Nanobody substitutions against a BrnT family toxin

A phenylalanine on one strand of the target, a bacterial BrnT family toxin, meets several side chains of the starting nanobody at once. The site around it spans neighboring strands, loops and helices.

Target sequence: MQLAWDPKKAAYNLRKHGVSFKEAATVFGDPFTVTFGDPDHSTEENRYLTIGRSENQSMLIVVHADRGEEVRIISARRATPRERRFYEEKEQT

Starting nanobody: DVQLVESGGGLVQAGGSLRLSCAASGFISRIDTLYWGRQAPGKGREWVSGIKLFVGVIAYASSVKGRFTISRDNAKNTLYLQMNNLKPEDTALYYCARRVVIALFDITNYWGQGTQVTVSS

Predicted structure:
């Protein structure tokens, strides 16, 4: 699977949220991520939201699209305290 | 409704191998997680190994890493656990489970009845 992104969106995201897409990409190596989306939307845009830990142990929310063998990062931000609690409760299973 | 049925357990001598199967019925979304857990007599449940279907990421508990291999046959909707170099400490009821996303930041789990693995020394 390949990860890709628009460099202009990456620059904006780093300025706005303080999160690089390079760091966001490392979330996809976390086996305990949870991905949300609508599987029935596959005909036009496969857009998903993934919560997980980066290689720097930051808890991130990554919005991405899936185009078969390519995952395109659209935005990334740090998780809120409530979102972090959701992840941490699931991690213990 | 999704049902999970484990098979392949049994009695094996230490150092031996077993392959567990988990047949899943019903639709499994690619954003679900499939995993194996186990419960030894008098102990709590222990997560053993899981696979994220979306990106195919696999993880193992430290106690089984290098000895157990998780895999999946998408066509048969079946999850496998290949267990090599078995130890008496691996004796447990092994169950497969499916973590299902039911809403944004809301999940639930389904698991099967389990299959017994007994490792004699």
């Amino acid at each position: 699977m390949q990860l890709a992104w628009d460099p202009k969106k990456a620059a904006y995201n780093l300025r706005k949220h303080g999160v690089s897409f390079k760091e966001a990409a490392t979330v996809f190596g976390d086996p305990f991520t949870v991905t949300f989306g609508d599987p029935d939307h596959s005909t036009e845009e496969n857009r998903y939201l993934t919560i997980g830990r980066s290689e720097n142990q930051s808890m991130l929310i990554v919005v991405h699209a899936d185009r078969g063998e390519e995952v395109r990062i659209i935005s990334a931000r740090r998780a809120t305290p409530r979102e972090r609690r959701f992840y941490e409760e699931k991690e213990q299973t | 409704d999704v049902q999970l049925v484990e098979s392949g357990g049994g009695l094996v001598q230490a150092g031996g191998s077993l392959r567990l199967s988990c047949a899943a019925s019903g639709f499994i979304s690619r954003i679900d997680t499939l995993y194996w857990g186990r419960q030894a007599p008098g102990k709590g449940r222990e997560w053993v190994s899981g696979i994220k279907l979306f990106v195919g990421v696999i993880a193992y508990a430290s106690s089984v890493k290098g000895r157990f291999t998780i895999s999946r046959d998408n066509a048969k909707n079946t999850l496998y656990l290949q267990m090599n170099n078995l130890k008496p400490e691996d004796t447990a009821l092994y169950y497969c489970a499916r973590r299902v996303v039911i809403a944004l930041f809301d999940i639930t789990n389904y698991w099967g009845q389990g299959t017994q693995v007994t490792v004699s020394s």

Residues are numbered sequentially along each chain, without an antibody numbering scheme. Every substitution is in the binder, and each step is compared with the template, the best design up to that point. All structures, and all gains and losses in binding, are computed rather than measured.

1. Does a variant with asparagine in place of Val55 and isoleucine in place of Leu104 match, exceed or fall short of the template's binding? Val55 in CDR2 rests on the target's Met1 and Phe28, and Leu104 in CDR3 on its Phe36. The variant is predicted to exceed it and becomes the template. Asn55 keeps the Met1 contact and hydrogen-bonds to the Phe28 backbone, while Ile104 only grazes target Phe36 and Leu49. The new bond may help, but neither substitution is tested alone.

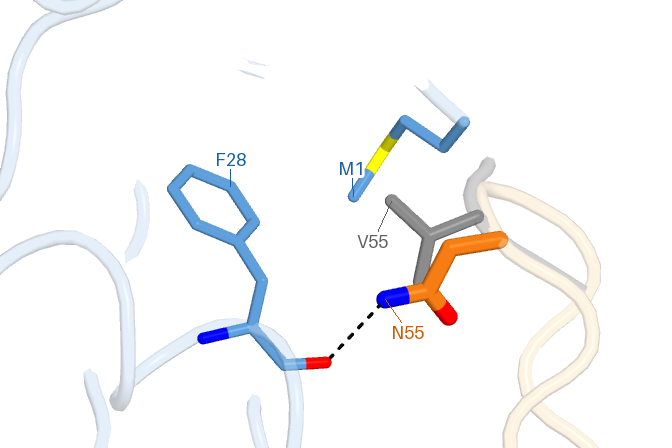
Asparagine (orange) in place of Val55 (gray), with target Met1 and Phe28 in blue. The close-ups each come from a single predicted structure, whose polar contacts are dashed; a bond that most other predictions lack is treated as absent in the text.

2. Does the binder gain or lose affinity with phenylalanine in place of Ala59 and valine in place of Phe105? Ala59 in CDR2 touches target Pro31, and Phe105 in CDR3 nestles among target Phe36, Ile51, Ile61, Glu83 and Phe86. Predicted affinity falls sharply, and the template stands. The variant cannot be placed reliably on the target. Valine may underfill the largely hydrophobic pocket, or the new ring may crowd Pro31.

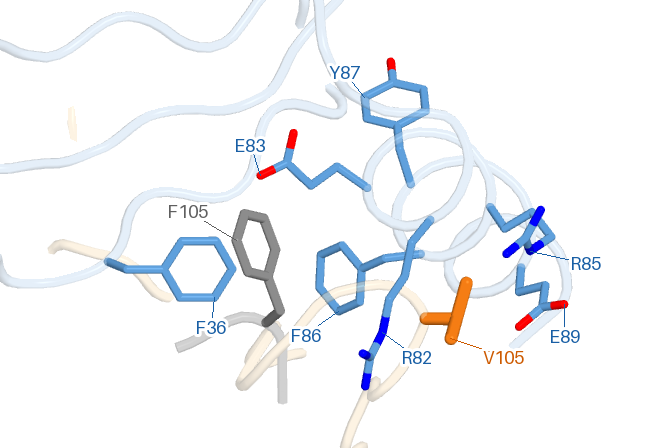
Valine in place of Phe105, overlaid on the earlier design's pose near target Phe36, Glu83 and Phe86.

3. How would phenylalanine in place of Ile31 and isoleucine in place of Val101 change engagement? Ile31 in CDR1 lies against target Thr35 and Tyr48, and Val101 in CDR3 against target Phe36. Modelled engagement weakens greatly, so neither is kept. No dependable binding geometry emerges. Both side chains grow, and either might exceed the available room.

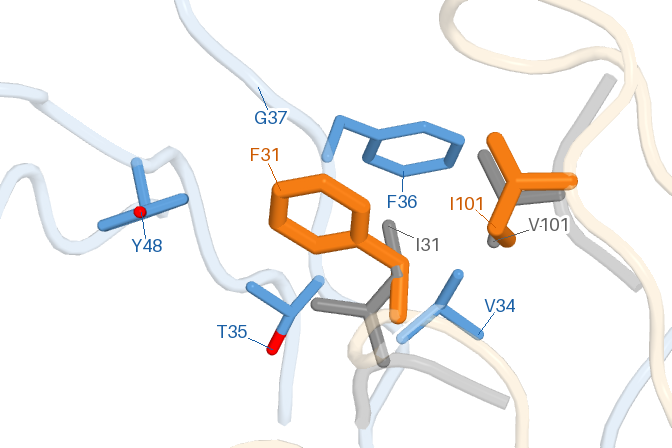
Phenylalanine in place of Ile31 and isoleucine in place of Val101, with target Thr35, Phe36 and Tyr48.

4. With lysine in place of Arg30 and tyrosine in place of Phe54, would the complex be more or less stable? Arg30 in CDR1 forms a salt bridge with target Asp66, and Phe54 in CDR2 contacts target His64 and Val71. The complex is predicted to be more stable, and both substitutions carry forward. Lys30 keeps the bridge and leans on target Tyr48. Tyr54 adds contact with target Met1 and Asp66 and hydrogen-bonds to His64 and Asp66, so its hydroxyl appears to suit this partly polar patch.

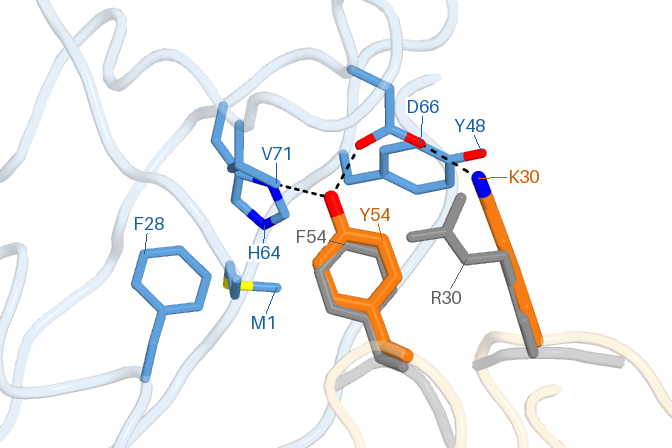
Tyrosine in place of Phe54 and lysine in place of Arg30, with target Tyr48, His64 and Asp66.

5. What happens to binding with leucine in place of Ile31 and valine in place of Tyr54? Ile31 touches target Thr35 and Tyr48, while Tyr54 bonds to target His64 and Asp66. Predicted binding decreases, and the template is unchanged. Leu31 keeps its neighbors and adds target Phe36, but Val54 merely brushes target Thr35 and Asp66. The binder also loses Lys30's salt bridge, Asn55's backbone bond and Val57's contact with target Pro31. Valine's short reach is a plausible cause.

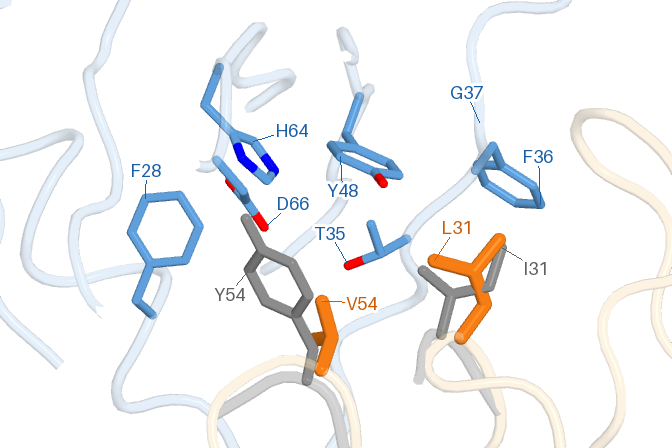
Valine in place of Tyr54 and leucine in place of Ile31, with target Thr35, Tyr48, His64 and Asp66.

6. Do leucine in place of Tyr54 and valine in place of Ile104 cost any binding? Tyr54 sits among target Met1, His64, Asp66 and Val71, and Ile104 now rests on target Phe36. Yes, the predicted cost is large, and both are dropped. Leu54 makes only glancing contact with target Thr35, His64 and Asp66, as does Val104 with target Phe36, Gly37 and Pro39. Looser packing and lost hydrogen bonds probably combine.

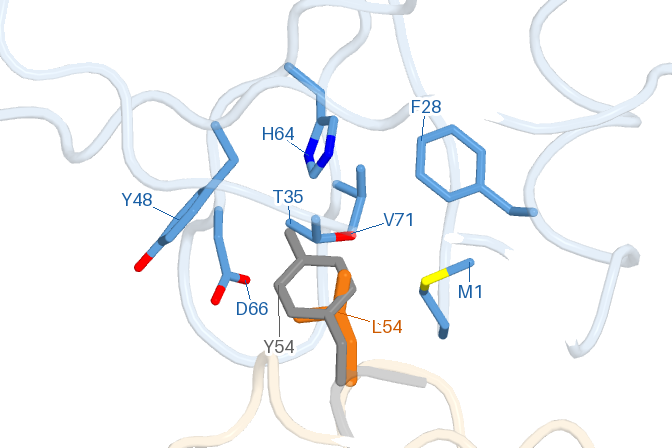
Leucine in place of Tyr54, with target Thr35, His64 and Asp66.

7. Does glutamate in place of Phe105 retain, exceed or fall short of the template's binding? The ring occupies the target pocket lined by Phe36, Ile51, Ile61, Glu83 and Phe86. Computed binding falls far short, so the template stays. The model settles on no trustworthy arrangement. Burying a negative charge among hydrophobic side chains, beside an acidic one, is likely to be expensive.

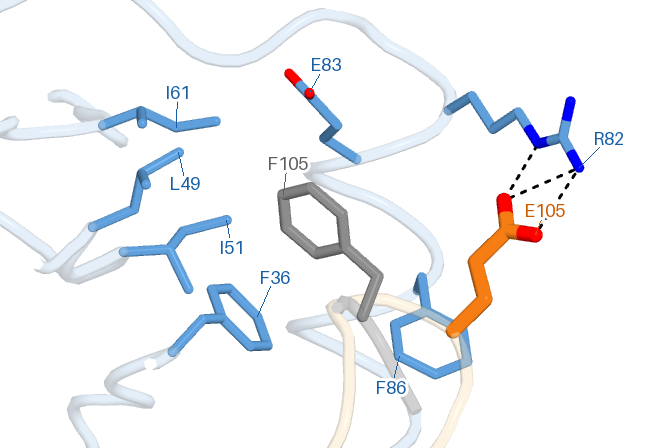
Glutamate in place of Phe105, with target Phe36, Ile51, Ile61, Glu83 and Phe86.

8. Is affinity gained or lost with aspartate in place of Lys52 and phenylalanine in place of Tyr54? Lys52 in CDR2 touches target Pro31 and Thr33 and bonds to the Thr33 backbone, while Tyr54 bonds to target His64 and Asp66. Much predicted affinity is lost, and neither substitution is adopted. Binder Asp52 and Asn55 both bond to Thr33, but position 52 gives up its packing and backbone bond. Phe54 contacts target Met1, Phe28, Thr35, His64 and Val71 without hydrogen bonds. Aspartate's inability to donate to a backbone carbonyl may contribute.

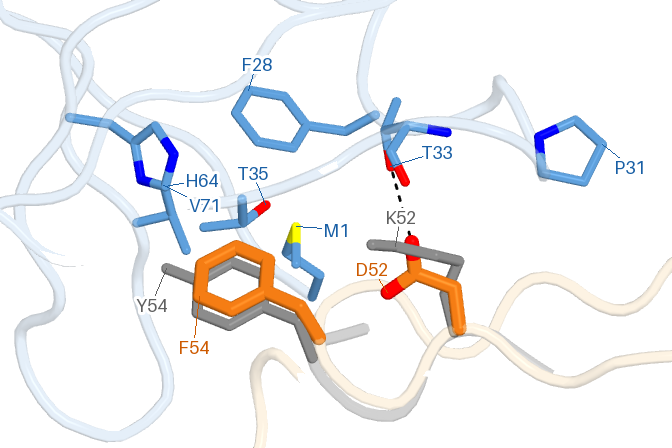
Aspartate in place of Lys52 and phenylalanine in place of Tyr54, with target Pro31, Thr33 and His64.

9. How would phenylalanine in place of Tyr54, on its own, change engagement? The tyrosine touches target Met1 and Val71 and bonds to target His64 and Asp66. Predicted engagement weakens, and tyrosine stays. Phe54 contacts only His64 and Val71, although binder Arg99 picks up target Lys90. This step isolates the hydroxyl, whose bonds probably explain tyrosine's advantage. It also suggests that Asp52 deepens the loss in step 8.

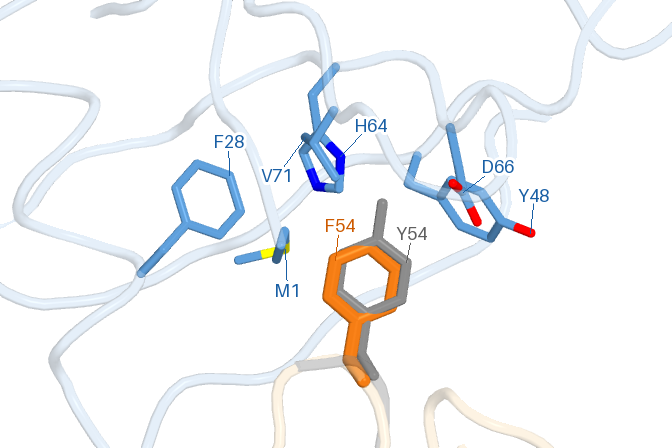
Phenylalanine in place of Tyr54, with target His64, Asp66 and Val71.

10. Would valine in place of Ile31, together with phenylalanine in place of Tyr54, make the complex more or less stable? Ile31 meets target Thr35 and Tyr48, and Tyr54 bonds to target His64 and Asp66. The modelled complex is less stable, so the template holds. Val31 keeps both neighbors, Phe54 spreads across target Thr35, Tyr48, His64, Asp66 and Val71, and binder Arg99 gains a bond to the target's Thr33 backbone. These contacts apparently do not make up for the missing hydroxyl, though valine's share is unknown.

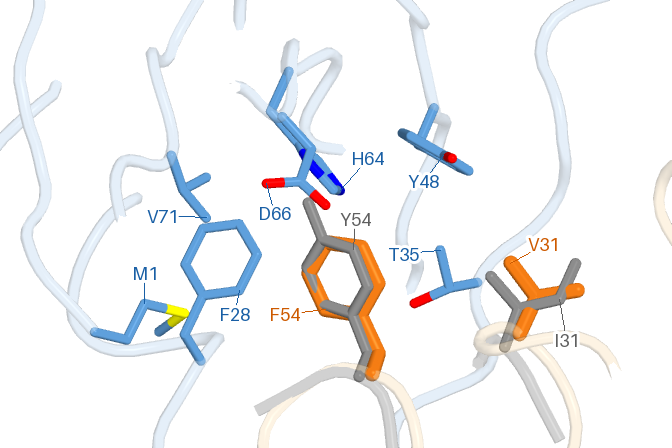
Valine in place of Ile31 and phenylalanine in place of Tyr54, with target Thr35, Tyr48, His64 and Asp66.

11. What happens to binding with isoleucine in place of Asn55? The asparagine touches target Met1 and bonds to the backbone of target Phe28. Binding is predicted to decrease, and asparagine remains. Ile55 lies against both residues, but its side chain cannot hydrogen-bond. Binder Tyr54 also loses its bond to target Asp66, while binder Lys30 gains one to target Tyr48. A polar link seems worth more here than hydrophobic contact.

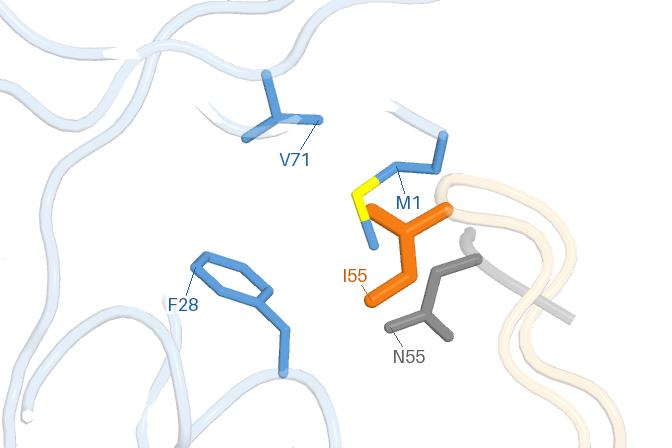
Isoleucine in place of Asn55, with target Met1, Phe28 and Val71.

12. Does methionine in place of Ile31 cost anything in binding? The isoleucine sits against target Thr35 and Tyr48. Yes, computed binding drops, and the template is retained. Met31 touches the same pair. Elsewhere, binder Lys52 loses target Pro31, binder Tyr54 trades target Val71 for Thr35, and binder Arg99 and Asn109 reach target Lys90. These mixed shifts do not clearly explain the result.

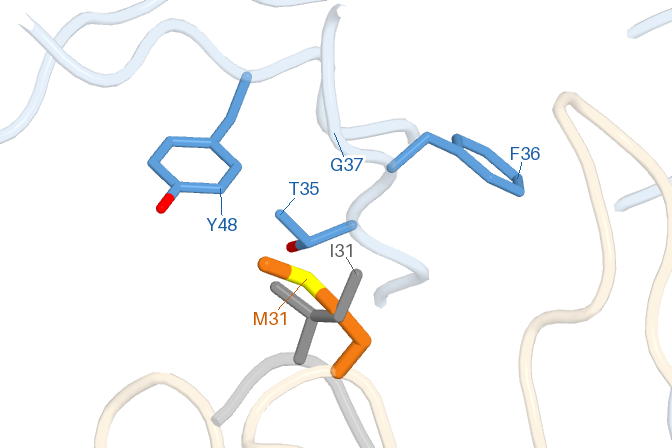
Methionine in place of Ile31, with target Thr35, Phe36 and Tyr48.

13. Does asparagine in place of Lys52 match, exceed or fall short of the template's binding? The lysine lies along target Pro31 and Thr33, bonding to the latter's backbone. The variant is predicted to exceed it and becomes the template. Asn52 bonds to both backbones and the Thr33 side chain. Binder Asn55 leaves target Met1 and adds bonds to Thr33 and the target's Asp30 backbone, while binder Tyr54 shifts from target Val71 to Thr35. A neutral amide, able both to donate and to accept, likely suits this loop's exposed polar groups.

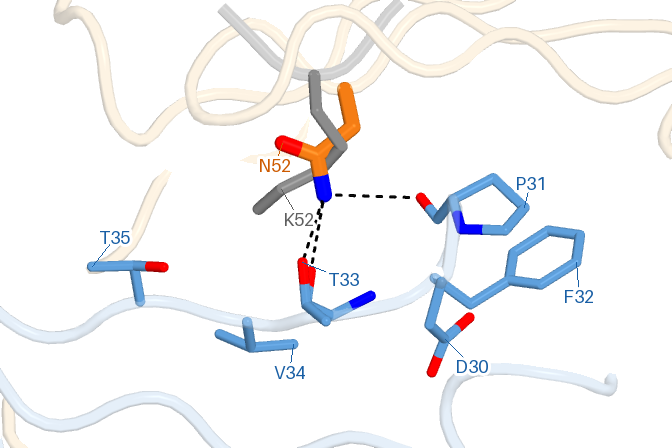
Asparagine in place of Lys52, with target Asp30, Pro31 and Thr33.

14. Does the binder gain or lose affinity with leucine in place of Ile31? The isoleucine still contacts target Thr35 and Tyr48. It gains predicted affinity, and leucine carries forward. Leu31 itself touches only Thr35, but binder Lys30 gains a hydrogen bond to Tyr48 and binder Phe105 reaches target Leu49. The benefit may therefore be indirect. This also points to Val54 as the problem in step 5, although the template there differs.

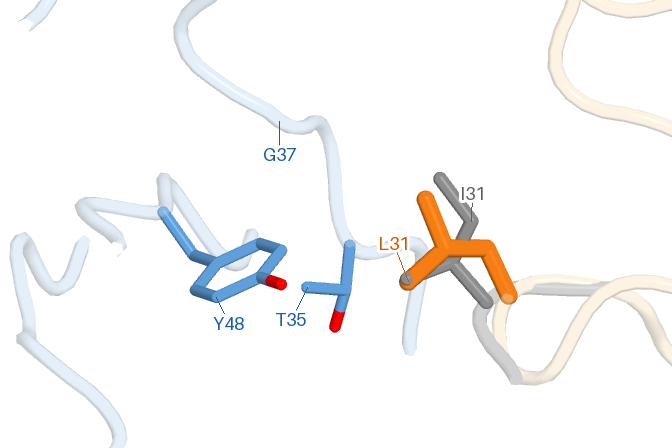
Leucine in place of Ile31, with target Thr35, Gly37 and Tyr48.

15. How would tyrosine in place of Val101 and methionine in place of Phe105 change engagement? Val101 touches target Phe36, and Phe105 contacts target Phe36, Leu49, Ile51, Ile61, Glu83 and Phe86. Predicted engagement weakens sharply, and neither is kept. Tyr101 still meets Phe36, but Met105 retains only Glu83 and Phe86, and binder Lys30 lets go of target Tyr48. An underfilled pocket is a likely cause, though tyrosine's bulk may also matter.

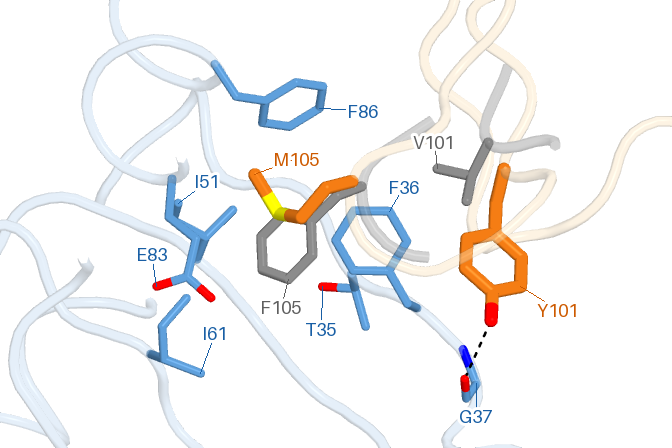
Tyrosine in place of Val101 and methionine in place of Phe105, with target Phe36, Ile51, Ile61 and Phe86.

16. With isoleucine in place of Lys30 and tryptophan in place of Val57, would the complex be more or less stable? Lys30 leans on and bonds to target Tyr48, and Val57 in CDR2 covers target Gly29 and Pro31. The complex is predicted to be far less stable, and the template stands. Trp57 keeps both contacts and bonds to the target's Phe28 backbone, but Ile30 finds no lasting partner and binder Ile107 loses target Lys90. Either the missing lysine or the bulky indole could be responsible.

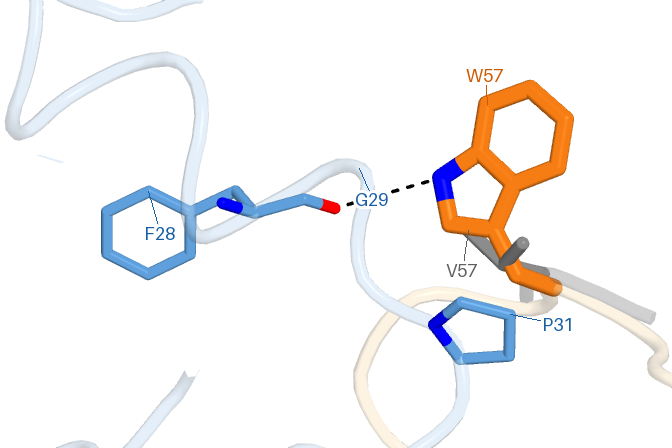
Tryptophan in place of Val57, with target Phe28, Gly29 and Pro31.

The best design overall comes from step 14 and is predicted to bind far better than the start. It carries Lys30, Leu31, Asn52, Tyr54, Asn55 and Ile104.

Final nanobody: DVQLVESGGGLVQAGGSLRLSCAASGFISKLDTLYWGRQAPGKGREWVSGINLYNGVIAYASSVKGRFTISRDNAKNTLYLQMNNLKPEDTALYYCARRVVIAIFDITNYWGQGTQVTVSS

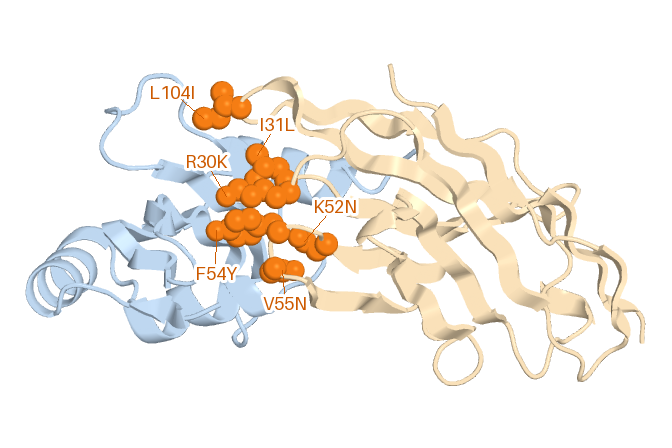
The whole final complex, with the target pale blue, the binder pale orange and side chains that differ from the start as orange spheres.

The predictions favor a hydrophobic CDR3 around the target's Phe36. Binder Phe105 fills the adjoining pocket, Val101 and Ile104 lie against Phe36, and Ile107 covers target Phe86 and Lys90. Every variant lacking the Phe105 ring fares far worse, although only glutamate is tested alone. Binder Trp47 on target Phe32, and binder Arg99 bonding to target Thr33 and Glu91, also sit in the interface but are never varied.

In CDR2, the predictions favor neutral hydrogen-bonding side chains: tyrosine at 54 for target His64 and Asp66, and asparagines at 52 and 55 for the target backbone between Phe28 and Thr33. In CDR1 they favor leucine at 31, with Lys30 beside target Tyr48, though lysine's own contribution is not isolated. They argue against a negative charge at 105 and probably at 52, against purely hydrophobic side chains at 54 or 55, and against methionine at 31. Phenylalanine at 31 and extra bulk at 57, 59 or 101 appear only in losing pairs, so they call for caution without being ruled out.